Designing a Minibinder Against a DUF6545 Domain Protein

The surface covered by the binder is mostly helical, with a loop near the target's N-terminus along one side. It combines nonpolar side chains, including leucines, an isoleucine and a tryptophan, with charged and polar ones. The target is a DUF6545 domain-containing protein from Amaricoccus sp., and the binder is a 68-residue miniprotein with two helices joined by a loop.

Target sequence: MRLLQDLIRVPHHERTRPLNPESRALLVEIEAALSTSLIPATALEIRDAMLGLLSHYPTRAMSTSERASVARDWLTDLAAVPADIIAAACQEWRRRPNAFAPTPGHLLEPIGPVLAARRFQHRMASEWLAAQDRVANEDKRKDVGA

Starting binder: MSKEKKILRYLVDYQERFFYQVVTGFTPSIANASGPLKERFKKILKKAEKIYEANKKYFEGVEKELEK

All structures and outcomes here are computed, so each effect on binding is a plausible prediction that has not been measured. Mutations are always in the binder. Each variant is built on, and compared with, the best design so far, called the reference.

1. F18L alters a residue of the first helix that lies against target L19, S23, L26, L27 and W128. The variant underperforms the starting design by a wide margin in silico. Leucine keeps only W128, and binder Y10 loses target R17. The broad phenylalanine ring probably spans this largely nonpolar patch in a way that leucine cannot.

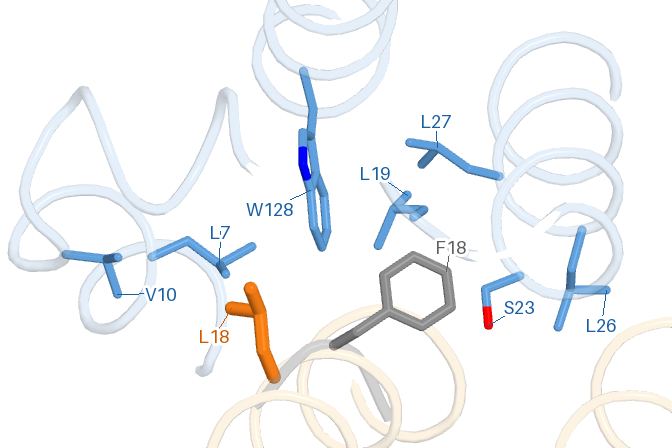
F18L among target L19, S23, L26, L27 and W128, with the old side chain gray, the new one orange and target residues blue. In every panel, a dashed line is a polar contact in that particular model; the text goes by what most predictions agree on, which may be fewer bonds.

2. A33S+I51T changes a loop alanine that grazes target D84 and a second-helix isoleucine that rests on target E22 and L26. In silico, the pair underperforms. The serine remains marginal, while threonine keeps E22 but loses L26, which binder A48 now touches. Reduced nonpolar contact at position 51 is a plausible cause, although the serine may also contribute.

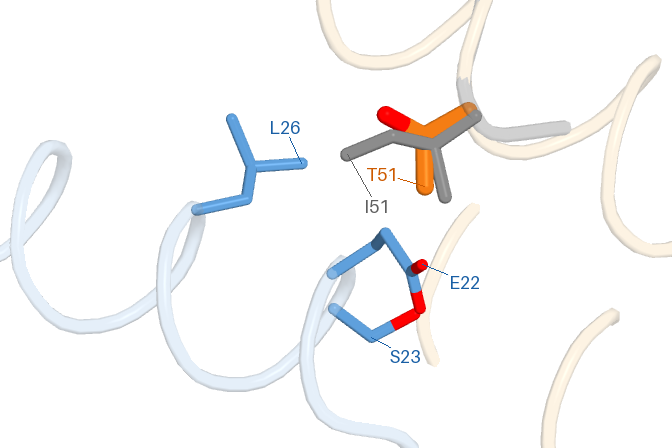
I51T beside target E22, S23 and L26.

3. I51R+N55Y replaces the same isoleucine along with an asparagine that hydrogen-bonds to target N20. This variant underperforms the reference in silico. The binder shifts, arginine only brushes target E22 and S23, and tyrosine finds no lasting partner. New contacts from binder F19 to target L26 and binder F41 to target L34 apparently do not make up for the lost packing and hydrogen bond.

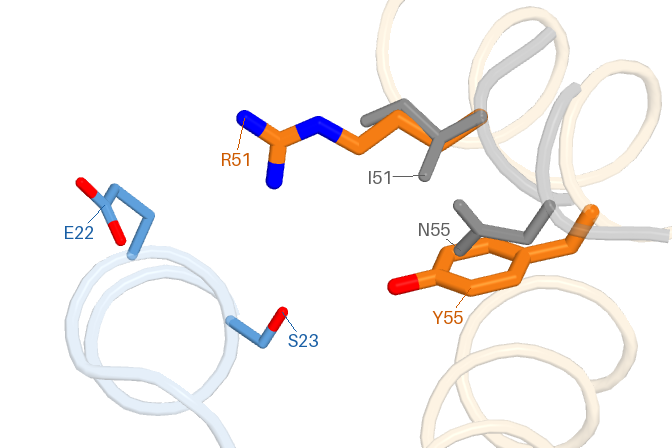
I51R+N55Y near target E22 and S23, with the old binder superimposed on the new pose.

4. F41L+I44V shrinks two second-helix residues: F41 sits against target A33 and S37, and I44 against target I30. The result underperforms severely in silico. No reliable binding arrangement is predicted, so new contacts cannot be assigned. Trimming neighboring hydrophobic side chains may leave the helices poorly fitted, but the share of each mutation is unknown.

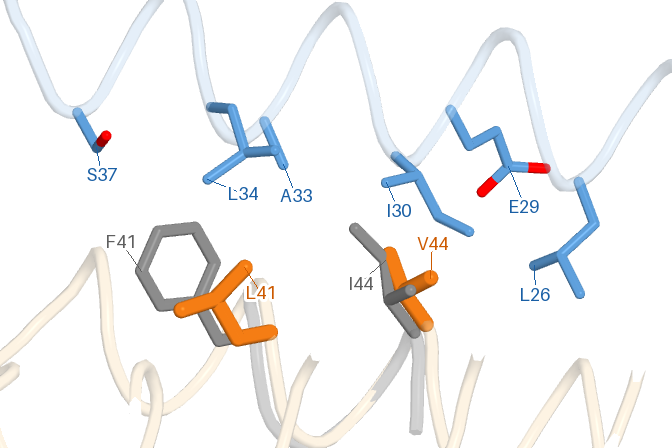
F41L+I44V with target I30, A33, L34 and S37.

5. F26M+A48F removes a ring that covers target I30 and L34 and adds one in place of an alanine that scarcely reaches target L26. In silico, it underperforms drastically. Again the binder cannot be placed with confidence. Flexible methionine may replace the ring poorly, the new phenylalanine may crowd the interface, or both.

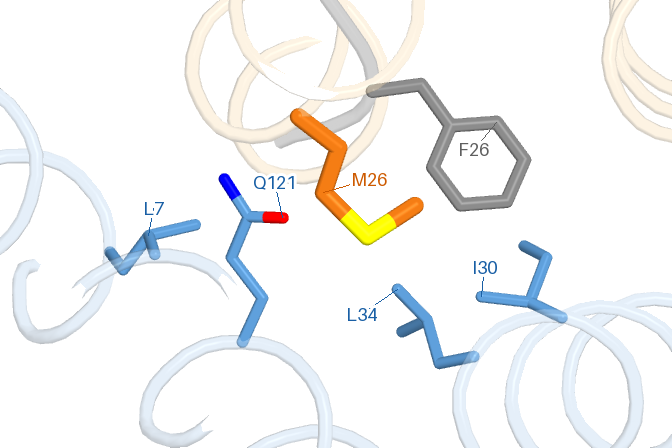
F26M with target L7, I30, L34 and Q121.

6. A48S changes only that alanine, at the edge of target L26. The variant underperforms in silico. Serine touches L26 just as lightly, and binder K47 stops packing against target E29. These small differences explain little, though serine's weaker helix preference could matter.

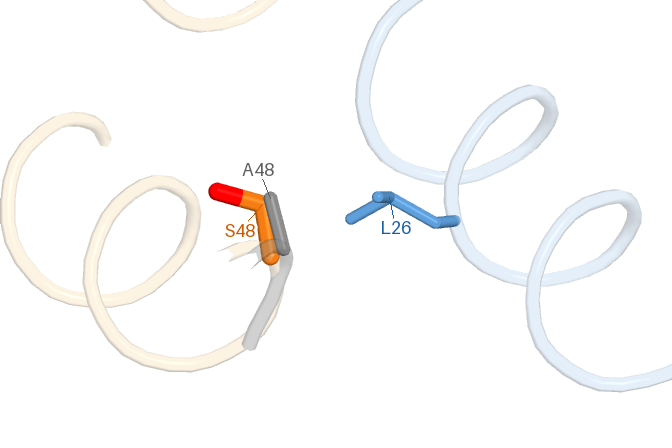
A48S beside target L26.

7. Q21R replaces a first-helix glutamine that leans on target W128. Compared in silico, it underperforms the reference. Arginine retains W128, reaches target V10, hydrogen-bonds to the backbone of target R9 and forms a salt bridge with target E14. Meanwhile binder F41 trades target S37 for L34. The contacts do not account for the outcome, a reminder that additional polar interactions need not improve a design.

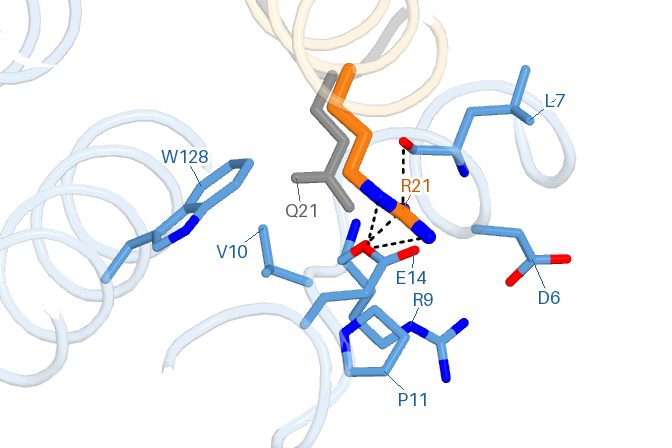
Q21R with target R9, V10, E14 and W128.

8. Y14F+K47E alters two residues with polar contacts. Y14 hydrogen-bonds to the backbone of target E14 and R17 and also lies against them, L19 and W128. K47 runs along target L26 and forms a salt bridge with target E29. The combination underperforms heavily in silico. Phenylalanine, lacking the hydroxyl, loses the hydrogen bonds and W128. The new glutamate makes no stable contact and may be repelled by E29, which pairs with binder R40 instead. Either mutation could be costly.

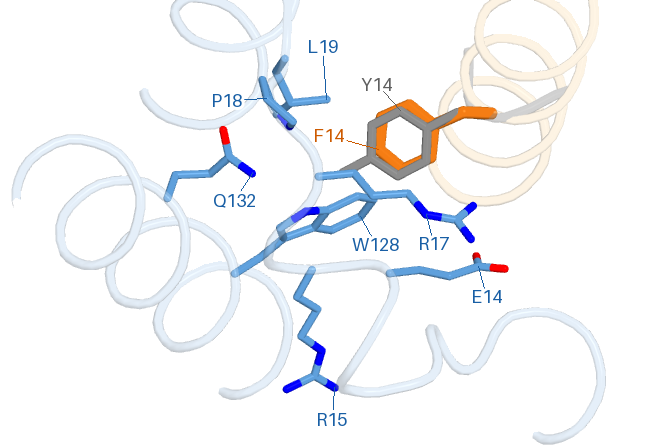
Y14F with target E14, R17, L19 and W128.

9. I51L exchanges the isoleucine on target E22 and L26 for its isomer. The variant underperforms in silico. Leucine contacts target S23 instead of either former partner. Since the two side chains are equal in size, the position of the branch probably determines the fit.

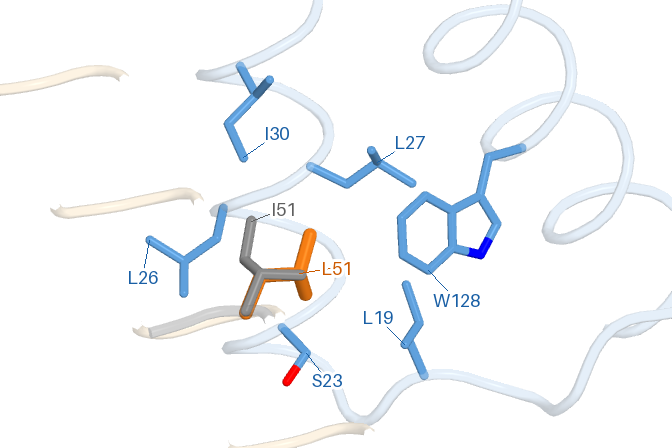
I51L near target S23 and L26, with the old binder superimposed on the new pose.

10. L37Y changes a leucine near the start of the second helix that touches target S37. It outperforms the reference in silico. Tyrosine keeps S37 and extends to target T36 and D84, a polar rim that plausibly suits its hydroxyl-bearing ring. Elsewhere, binder Q21 gains target M124 and a hydrogen bond to Q121, binder F26 gains target L27, and binder F41 loses target S37. L37Y is carried forward as the new reference, and its modelled contacts are the basis for the next comparisons.

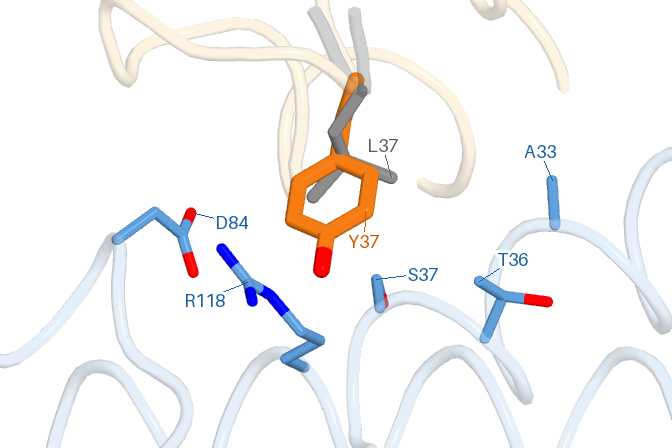
L37Y with target T36, S37 and D84.

11. I51L+V62M combines the isomer swap over target E22 and L26 with a change to a valine that barely reaches target M1. In silico, this design underperforms markedly. Leucine touches E22 and target S23 but again misses L26, and methionine has no consistent partner. Contacts with target L7, L27 and Q121 also disappear. This fits the earlier result for I51L, though V62M may add to the loss.

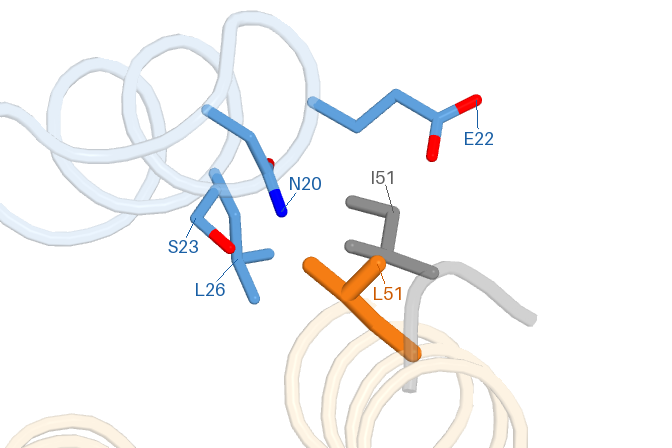
I51L with target N20, E22, S23 and L26.

12. F26W enlarges a ring that now contacts target L27, I30, Q121, M124 and A125. The variant underperforms in silico. Tryptophan gains target L34 and hydrogen-bonds to the backbone of Q121, but gives up L27 and M124. The binder also moves, and its Q21 loses target Q121 and M124. The larger ring seems to fit only by displacing the helix.

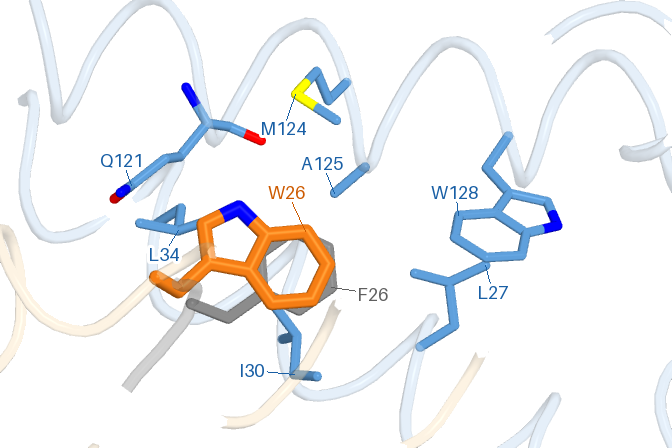
F26W among target L27, I30, L34, Q121, M124 and A125.

13. Y14F+I51V removes a hydroxyl and a methyl group. In the reference, Y14 rests on target R17 and L19 and hydrogen-bonds to target W128 and the R17 backbone, while I51 contacts target E22 and L26. The pair underperforms substantially in silico. Phenylalanine packs extensively but forms neither hydrogen bond, and valine exchanges L26 for target S23. Binder F18 and F26 also lose target L27, despite new polar contacts elsewhere. Both variants containing Y14F fare badly, which suggests that the hydroxyl matters, but neither isolates it.

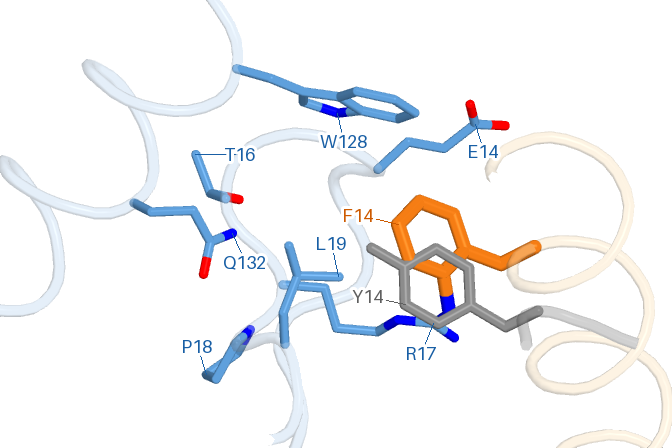
Y14F with target E14, R17, L19, W128 and Q132.

14. F41L, this time alone, replaces the ring resting on target A33. In silico, the variant underperforms. Leucine holds no persistent target contact, and the binder settles differently, making new hydrogen bonds to target Q121 while losing target L7 and L27. Leucine is probably too small to bridge the gap that phenylalanine fills.

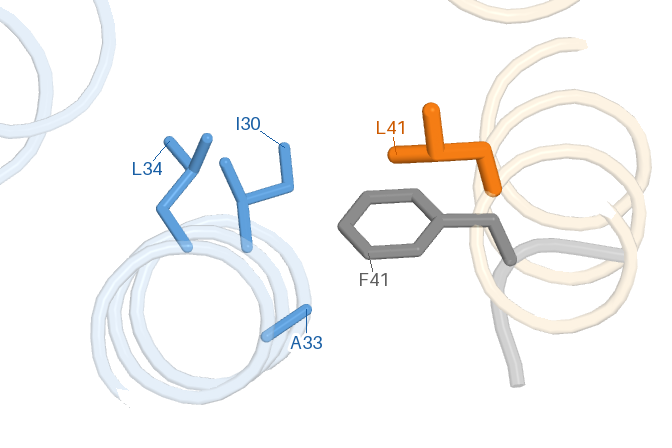
F41L near target I30, A33 and L34.

15. K47Y replaces the lysine that lies along target L26 and pairs with target E29. This single mutation underperforms sharply in silico. The prediction yields no dependable placement of the binder. Lysine offers a flexible nonpolar stem for L26 and a positive tip for E29, a combination that neither tyrosine nor the earlier glutamate supplies, which may explain both results.

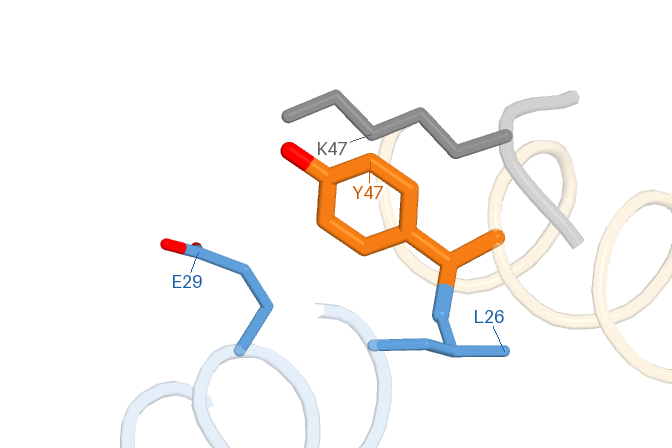
K47Y beside target L26 and E29.

16. F18L+A48V shrinks the ring on target L19, S23, L26, L27 and W128 and enlarges the alanine bordering L26. It underperforms greatly in silico. The position of the binder is too uncertain for contacts to be read. F18L was damaging by itself in the starting design and could suffice here, so little can be concluded about valine.

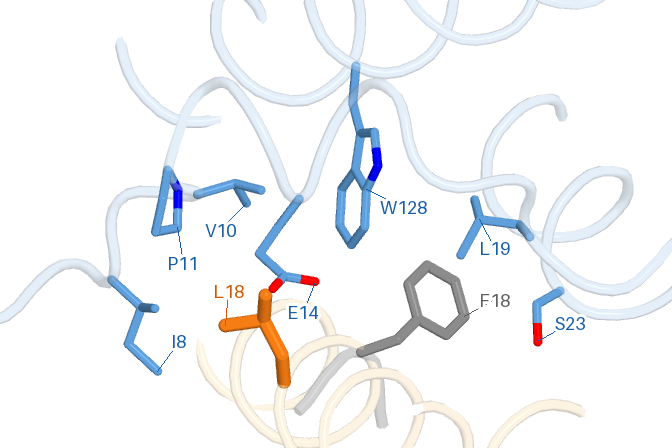
F18L with target L19, S23 and W128.

17. Q15E+Y37T changes a first-helix glutamine that hydrogen-bonds to target S23 and the tyrosine lying on target T36, S37 and D84. In silico, the variant outperforms the reference. Glutamate keeps the S23 bond, packs against target N20 and accepts a hydrogen bond from its backbone, a role well suited to a carboxylate. Threonine retains only D84, but the backbone of nearby binder S34 now bonds to that residue, perhaps because the loop can approach more closely. Binder S29 gains a hydrogen bond to target Q121 as binder Q21 and F26 lose theirs. Both mutations are kept, and neither can be credited separately.

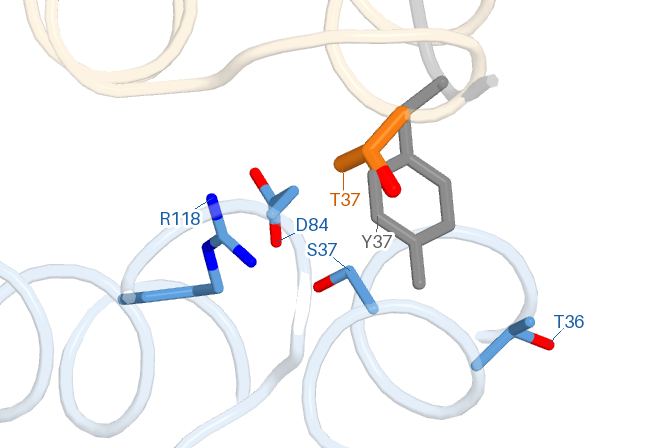
Y37T with target T36, S37, D84 and R118.

The best design overall is this last variant, which differs from the start by Q15E+L37T. It outperforms the starting design by a large margin in silico, and its interface is predicted with confidence.

Final binder: MSKEKKILRYLVDYEERFFYQVVTGFTPSIANASGPTKERFKKILKKAEKIYEANKKYFEGVEKELEK

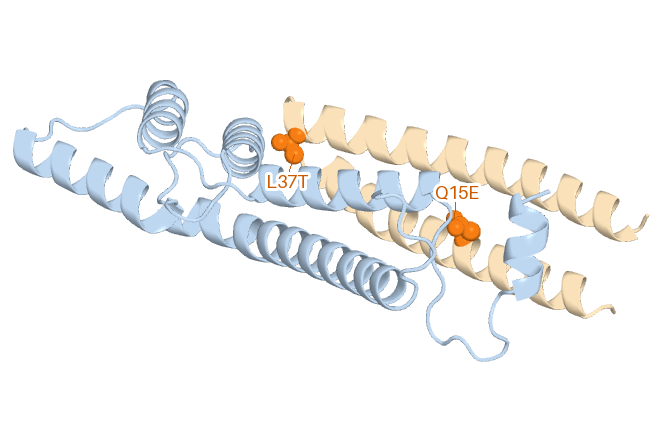
The final complex, with the target pale blue, the binder pale orange and the side chains that differ from the start shown as orange spheres.

For this target, the predictions favor a closely fitted hydrophobic center. Binder F18 covers the patch around target L19, L26, L27 and W128, binder F26 covers target I30 and L34, and binder F41 lies on target A33. Phenylalanine is preferred over leucine at 18 and 41, and over tryptophan at 26. Isoleucine suits position 51, where every replacement loses contact with target L26. Binder I44 and N55 are also retained, though each was changed only in a pair.

Around that center, the predictions favor specific polar partners: lysine at binder position 47 for target E29 and, on evidence from paired mutations, tyrosine at 14 for the target's loop backbone and glutamate at 15 for target N20 and S23. Position 37 offers room for change, with both tyrosine and threonine reaching target D84 in improved designs. The changes they discourage are shrinking or enlarging the central rings, removing the positive charge at 47, and replacing alanine at 48 with serine or glutamine at 21 with arginine.